# Interface mutations in a nanobody designed against MazF

A tyrosine on a strand of MazF, a programmed cell death toxin from Limosilactobacillus, offers its ring to CDR3 of the starting nanobody. Nearby target loops meet CDR1, CDR2 and the framework. All structures and outcomes described here come from computation, not experiment.

Target sequence: MSKVQYKQGDIIYLDFSPAVDTEMEGIHPAVIISNDRYNRNTNYLMVVPITSGGTCFNGYVNLNGYKYIYGRVNATQIHCYSQERARSLPMERLRLEDFDKVKRQIGRVINDFCI

Starting nanobody: QVQLVESGGGLVQAGGSLRLSCAASGNVLSHNPVGWYRQTPGSQRELVATISFKGDDTAGNTNYVDSVKGRFTISGDNAKNTVYLQMSSLKPEDTAVYYCNLLRIIPGSNKADEYWGQGTQVTVSS

The predicted pose of the binder on its target:
């Protein structure tokens, strides 16, 4: 069985269901934040979702100028999901400046939590 | 509601070629990813190839899994609401039921609804 080569920063459609309460559910785009070694050596991906809805707040990273994907990255909703949840091959990659913003938002939440 | 109908499957000797078609009800190919999956008994459906269109882009953005790259070509005809999978240099391990899949992106949203065809059998004899 051929394995898809997911790379850090790739944007794919991914099934977030089943979900409970206010969790994201259904098929949405997501950014792969796990590095290439993790993606190659495990059956998992660590991702953050891209949403078009919801209340805008400081944890979002707005996406502009992309060909296939629009919306905002919710950098605070990290998921570790099976690669079997993927519903597309990589469609685009996050530009480095946007990925840096995502990394900073994740770091802000996690670093404060570690004190 | 979107309906997808696959056709073009059959029996072929190794090294042969087939062309699969996926006809969609209505004008749904623009901005909506379409994929081909395949499945053998007892296994999950596996993604094979995808195509996405944007605006007037008639060539589409295509992607393939490594096992079919260079042998399979996905293409589309927006005027006929049809996506094709041209399969060449077929191998016995390509034997499967092939399914067409559409991710219909809901207008004004990033969320997608998923639609499947009923499948078409491809059998490659050694």
């Amino acid at each position: 069985m051929s394995k898809v080569q997911y790379k850090q920063g790739d944007i794919i459609y991914l099934d977030f269901s089943p979900a409970v309460d206010t969790e994201m559910e259904g098929i949405h785009p997501a950014v792969i934040i796990s590095n290439d070694r993790y993606n190659r050596n495990t059956n998992y991906l660590m991702v953050v979702p891209i949403t078009s809805g919801g209340t805008c707040f400081n944890g979002y990273v707005n996406l502009n100028g992309y060909k296939y994907i629009y919306g905002r990255v919710n950098a605070t909703q990290i998921h570790c999901y099976s690669q079997e949840r993927a519903r597309s091959l990589p469609m685009e990659r996050l530009r480095l400046e946007d990925f840096d913003k995502v990394k900073r938002q994740i770091g802000r939440v996690i670093n404060d939590f570690c004190i | 509601q979107v309906q997808l109908v696959e056709s073009g499957g059959g029996l072929v000797q190794a090294g042969g070629s087939l062309r699969l078609s996926c006809a969609a009800s209505g004008n749904v190919l623009s901005h909506n990813p379409v994929g081909w999956y395949r499945q053998t008994p007892g296994s999950q459906r596996e993604l094979v190839a995808t195509i996405s269109f944007k605006g007037d882009d008639t060539a589409g953005n295509t992607n393939y899994v490594d096992s079919v790259k260079g042998r399979f070509t996905i293409s589309g005809d927006n005027a006929k609401n049809t996506v094709y999978l041209q399969m060449s240099s077929l191998k016995p391990e390509d034997t499967a039921v092939y399914y067409c899949n559409l991710l219909r992106i809901i207008p004004g949203s990033n969320k997608a609804d998923e639609y499947w065809g009923q499948g078409t059998q491809v059998t490659v004899s050694s």

Numbering is sequential along each chain and follows no antibody scheme. Residues belong to the binder unless assigned to the target.

## Candidate 1: Lys52, Leu110

With lysine in place of Ser52 and leucine in place of Asn110, estimated affinity is close to that of the starting design, which is retained. In CDR2, Lys52 adds packing against target Met91 and a hydrogen bond to the backbone of target Tyr68. In CDR3, Leu110 trades hydrogen bonds for packing that extends to target Ile50 and Thr51, so gains and losses may cancel.

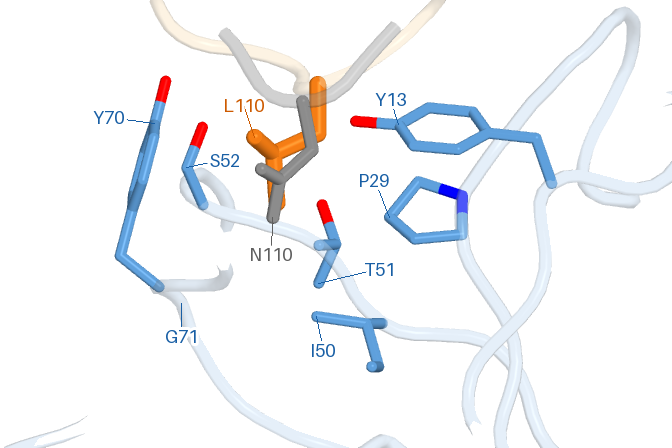
Leucine (orange) in place of Asn110 (gray), with target Pro29, Ile50 and Tyr70 in blue. These views use one predicted model apiece and draw its polar contacts as dashes; the text counts only contacts that most of the models share.

## Candidate 2: Leu50, Pro111

The short version for leucine in place of Thr50 and proline in place of Lys111: likely worse binding. Pro111 broadens CDR3 contact to target Gly26 and Ile27, but Leu50 in CDR2 only grazes target Leu89, where threonine sits snugly. The binder shifts and framework Leu47 leaves target Ser88 and Leu89, plausibly outweighing the gain.

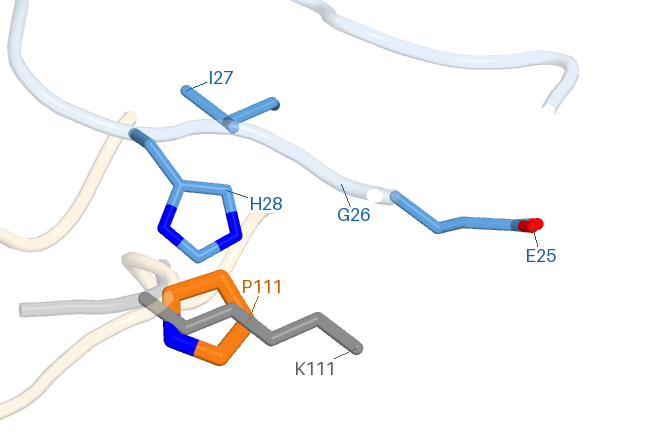
Proline in place of Lys111, with target Gly26, Ile27 and His28.

## Candidate 3: His52, Gln103

Benchmarked against the starting design, the candidate with histidine in place of Ser52 and glutamine in place of Leu103 ranks far lower for predicted binding. No reliable complex emerges. Leu103 in CDR3 normally lies against target Tyr13, Ile27 and Arg87, a patch that may suit a polar amide poorly.

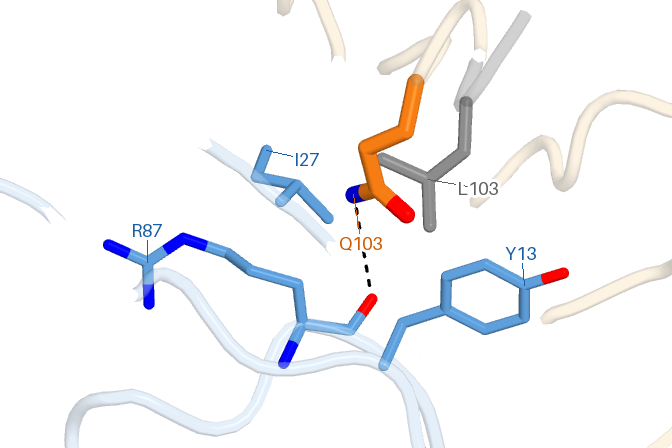
Glutamine in place of Leu103, with target Tyr13, Ile27 and Arg87.

## Candidate 4: Ile103, Leu105, Gly109

Introducing isoleucine in place of Leu103, leucine in place of Ile105 and glycine in place of Ser109 sharply lowers predicted affinity. The binder cannot be placed with confidence. Both isomer swaps preserve hydrophobicity, so altered branching against target Tyr13, or a CDR3 loosened by glycine, may be responsible.

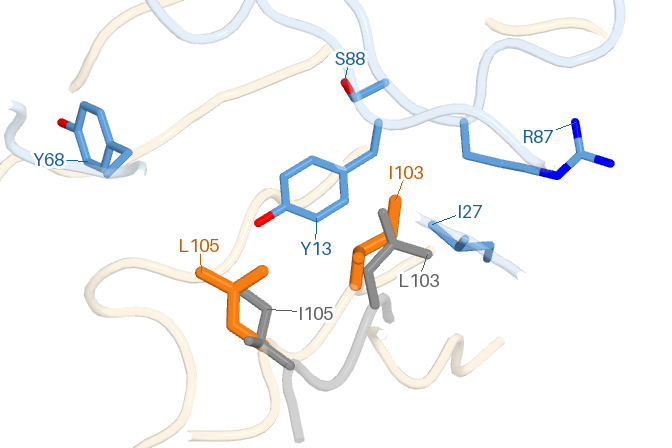
Isoleucine in place of Leu103 and leucine in place of Ile105, with target Tyr13, Ile27 and Arg87.

## Candidate 5: Ile33, Arg52, Tyr58

With isoleucine in place of Pro33, arginine in place of Ser52 and tyrosine in place of Thr58, interaction is predicted to be strongly favoured. Ile33 in CDR1 keeps target Met91 and adds target Tyr13, while Arg52 extends from target Tyr68 to Met91. Position 58 in CDR2 has no persistent contact before or after. Fuller burial of the methionine and its aromatic neighbours may explain the gain, though no mutation is isolated. All three are carried forward.

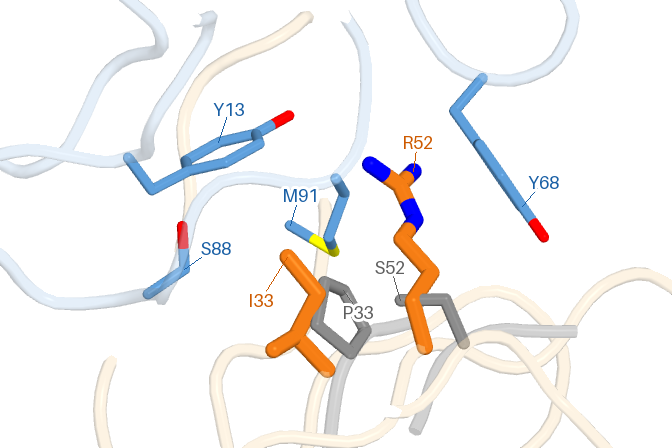
Arginine in place of Ser52 and isoleucine in place of Pro33, with target Tyr13, Tyr68 and Met91.

## Candidate 6: Tyr103, Gln114

With tyrosine in place of Leu103 and glutamine in place of Glu114, estimated affinity is far below that of the best design so far. The binding mode is uncertain. The ring may crowd leucine's site, and neutral glutamine cannot reproduce the salt bridge from CDR3 to target Arg87.

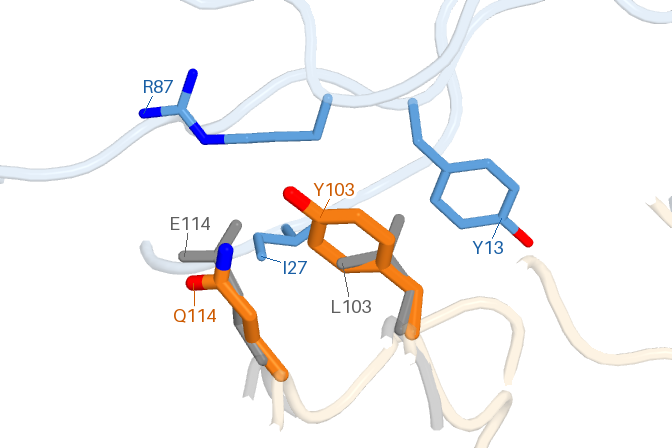
Tyrosine in place of Leu103 and glutamine in place of Glu114, with target Tyr13, Ile27 and Arg87.

## Candidate 7: Val50, Tyr109

The short version for valine in place of Thr50 and tyrosine in place of Ser109: likely no change in binding. Valine, similar in size to threonine, stays on target Leu89 and exchanges target Ser88 for Met91. Position 109 still bonds to target Tyr70 through its backbone, which may make the side chain unimportant. Neither mutation is kept.

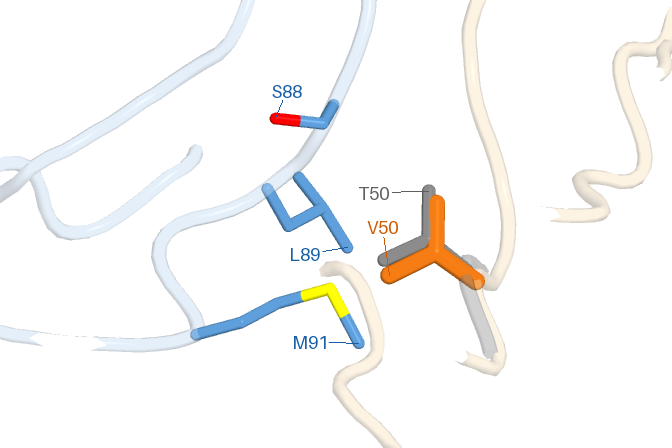
Valine in place of Thr50, with target Ser88, Leu89 and Met91.

## Candidate 8: His103, Ala110, Val112

Against the best design so far, histidine in place of Leu103, alanine in place of Asn110 and valine in place of Ala112 together rank far lower for predicted binding. No dependable pose is available to show why. Histidine makes a packing position more polar, alanine lacks the amide that bonds to target Tyr70, and valine may crowd the backbone pairing with target Ile27.

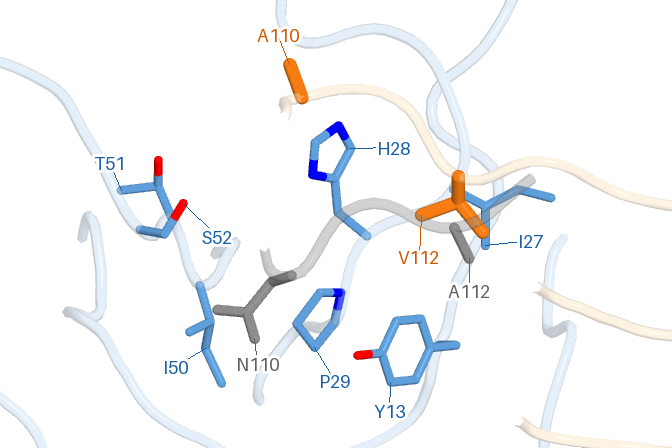
Alanine in place of Asn110 and valine in place of Ala112, overlaid on the earlier pose, with target Tyr13, Ile27 and Pro29.

## Candidate 9: Pro33, Ser52, Arg111

Introducing proline in place of Ile33, serine in place of Arg52 and arginine in place of Lys111 lowers predicted affinity. Pro33 still touches target Tyr13 and Met91, and Arg111 rests on target His28 as lysine does. Binder Ser52 falls short of target Met91, suggesting that thinner packing contributes.

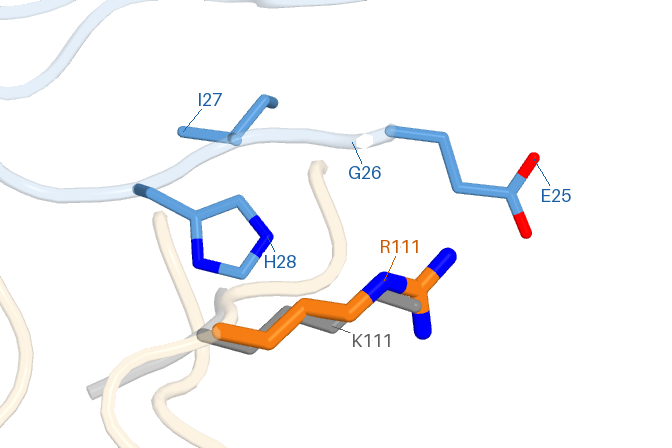
Arginine in place of Lys111, with target Glu25 and His28.

## Candidate 10: Phe50, Ile108, Leu114

With phenylalanine in place of Thr50, isoleucine in place of Gly108 and leucine in place of Glu114, interaction is expected to be essentially unaffected. Phe50 adds packing with target Arg87 and Met91, and the Ile108 backbone in CDR3 bonds to target Ser52. These gains may offset the lost salt bridge at 114, where leucine still covers target Ile27. None is kept.

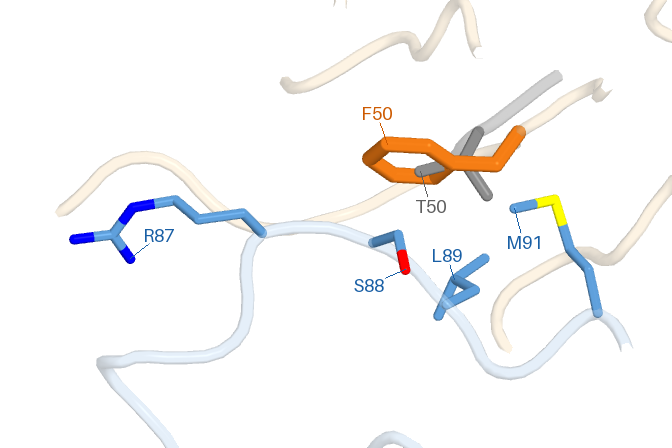
Phenylalanine in place of Thr50, with target Arg87, Leu89 and Met91.

## Candidate 11: Leu52, Asp108, Ser112

With leucine in place of Arg52, aspartate in place of Gly108 and serine in place of Ala112, estimated affinity is lower than that of the best design so far. Leu52 retains target Tyr68 and Met91, and position 108 remains peripheral. Ser112 loses alanine's packing and its backbone bond to target Ile27, while Leu103 leaves target Tyr13. A hydroxyl may fit this nonpolar surface poorly.

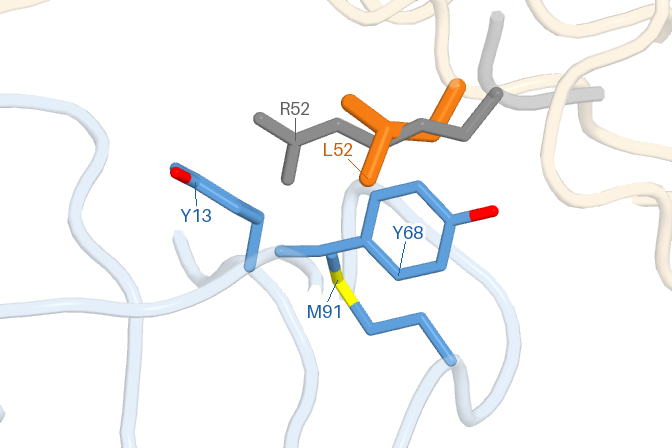
Leucine in place of Arg52, with target Tyr13, Tyr68 and Met91.

## Candidate 12: Phe52, Ile110

The short version for phenylalanine in place of Arg52 and isoleucine in place of Asn110: likely no change in binding. Phe52 covers target Tyr68 and Met91 as arginine does, suggesting that charge is dispensable here. Ile110 exchanges a hydrogen bond to target Tyr70 for packing along target Ile50, Thr51 and Ser52. Neither is kept.

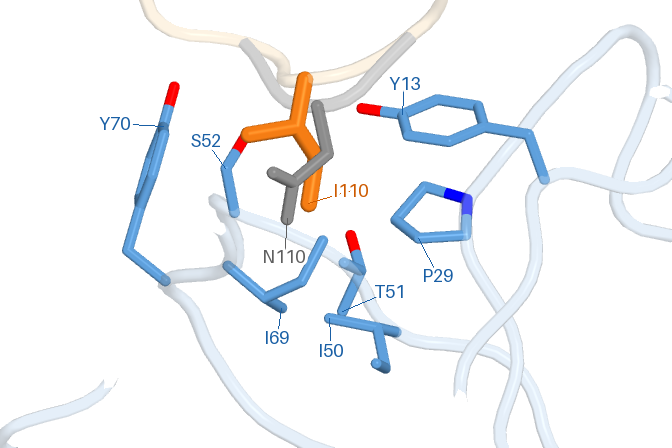
Isoleucine in place of Asn110, with target Pro29, Ile50 and Tyr70.

## Candidate 13: Phe111, Gly114

Benchmarked against the best design so far, phenylalanine in place of Lys111 with glycine in place of Glu114 ranks lower for predicted binding. Phe111 keeps target His28 and adds target Gly26. Glycine gives up both the salt bridge to target Arg87 and most contact with target Ile27, probably the greater cost.

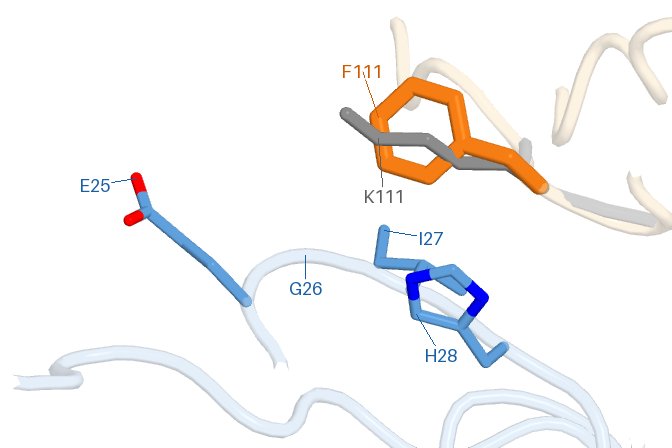
Phenylalanine in place of Lys111, with target Gly26 and His28.

## Candidate 14: Tyr52, Arg108, Gln112

Introducing tyrosine in place of Arg52, arginine in place of Gly108 and glutamine in place of Ala112 greatly lowers predicted affinity. Tyr52 preserves packing with target Tyr68 and Met91, and Arg108 finds no stable partner. Gln112 loses target Tyr13 and the backbone bond to target Ile27, while Asn110 leaves target Pro29. The added bulk may displace CDR3.

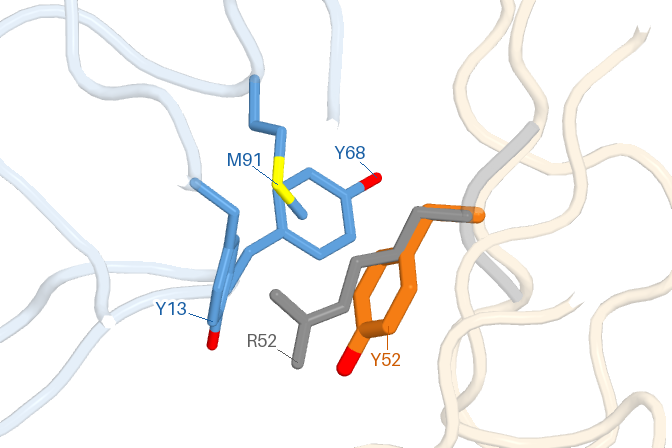
Tyrosine in place of Arg52, with target Tyr13, Tyr68 and Met91.

## Candidate 15: Met53, Glu111

With methionine in place of Phe53 and glutamate in place of Lys111, interaction is predicted to be favoured. Met53 in CDR2 loses a marginal contact with target Tyr68, and Glu111 stays against target His28, so local contacts do not explain the gain. It may arise indirectly, as Thr50 now bonds to the backbone of target Leu89 and reaches target Met91. Both mutations are carried forward.

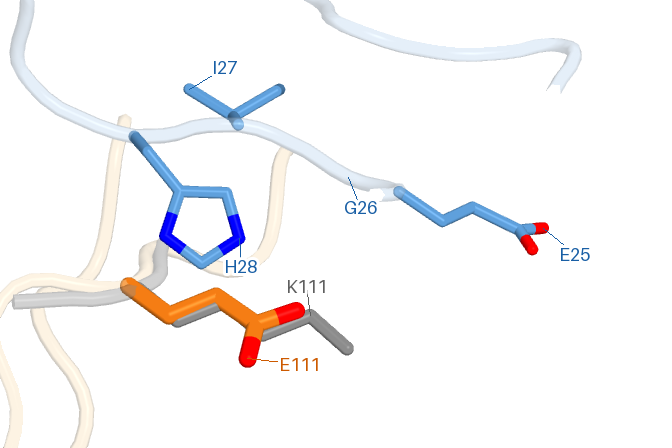
Glutamate in place of Lys111, with target Glu25 and His28.

## Candidate 16: Ser56, Leu108

With serine in place of Asp56 and leucine in place of Gly108, estimated affinity is higher than that of the best design so far. Position 56 in CDR2 has no lasting contact either way, and Leu108 loses glycine's backbone bond to target Tyr70. The benefit may lie elsewhere: Tyr58 now packs against and hydrogen-bonds to target Glu92, and His31 bonds to the backbone of target Lys67. Both mutations are carried forward.

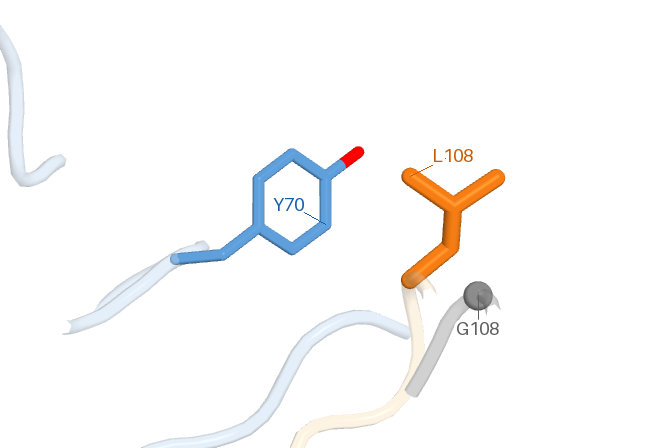
Leucine in place of Gly108, with target Tyr70.

## Candidate 17: Glu58, Phe105

The short version for glutamate in place of Tyr58 and phenylalanine in place of Ile105: likely worse binding. Phe105 remains on target Tyr13, but Glu58 loses the tyrosine's contacts with target Lys67, Tyr68 and Glu92. Repulsion between the carboxylates may compound the loss of the ring.

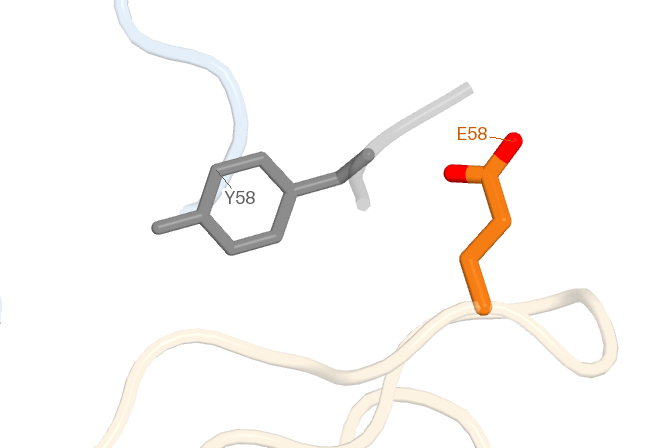
Glutamate in place of Tyr58, with the old binder overlaid on the new pose and no target residue near enough to draw.

## Candidate 18: Gly33, Glu103

Against the best design so far, glycine in place of Ile33 with glutamate in place of Leu103 ranks far lower for predicted binding. The complex is not reliably modelled. Both mutations remove hydrophobic side chains from target Tyr13, and burying a carboxylate there is probably costly despite nearby target Arg87.

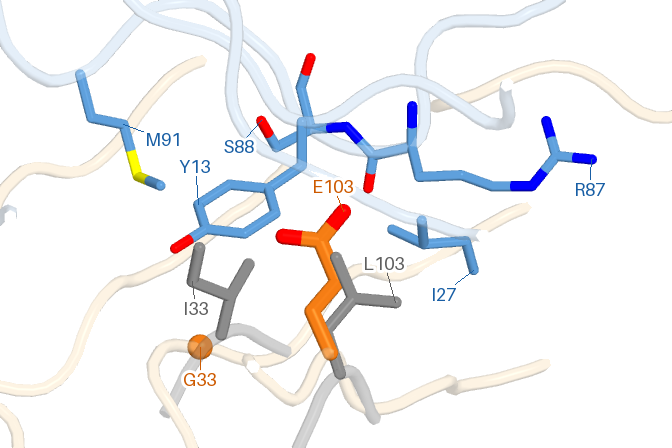
Glutamate in place of Leu103 and glycine in place of Ile33, overlaid on the earlier pose, with target Tyr13, Arg87 and Met91.

## Final design

Candidate 16 is the best overall, with a confidently modelled interface and far better predicted binding than the starting design. It carries Ile33, Arg52, Met53, Ser56, Tyr58, Leu108 and Glu111.

Final sequence: QVQLVESGGGLVQAGGSLRLSCAASGNVLSHNIVGWYRQTPGSQRELVATIRMKGSDYAGNTNYVDSVKGRFTISGDNAKNTVYLQMSSLKPEDTAVYYCNLLRIIPLSNEADEYWGQGTQVTVSS

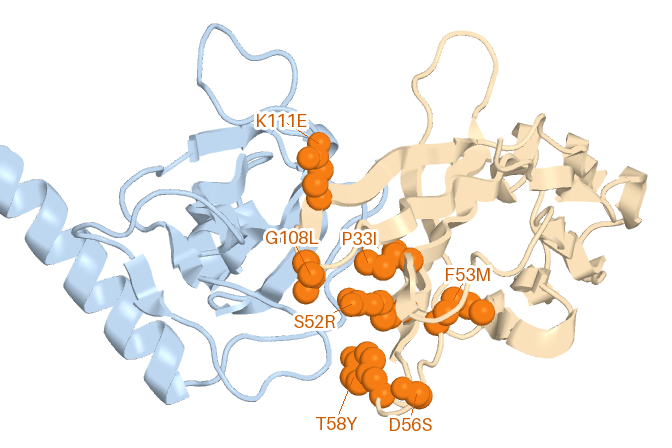
The final complex, with the target pale blue, the binder pale orange and the mutated side chains as orange spheres.

## What MazF wants from a binder

Because mutations are always combined, preferences at single positions are inferences. The predictions favour a close nonpolar fit over target Tyr13 and Ile27, with leucine at 103 and alanine at 112. Every candidate replacing Leu103 fares far worse, even with isoleucine, and every replacement of Ala112 accompanies a loss. Position 114 appears to need packing against target Ile27, while its salt bridge can be given up alongside gains elsewhere.

Around target Tyr68, Met91 and Glu92, the predictions favour isoleucine at 33, a large side chain such as arginine or phenylalanine at 52, and tyrosine at 58. Bulk at 52 is no guarantee of improvement. Position 50 tolerates threonine, valine or phenylalanine against target Leu89, and 110 accepts asparagine or a large aliphatic residue. The changes to avoid are replacing Leu103, adding bulk or polarity at 112, placing glycine at 33 or 114, and putting glutamate at 58.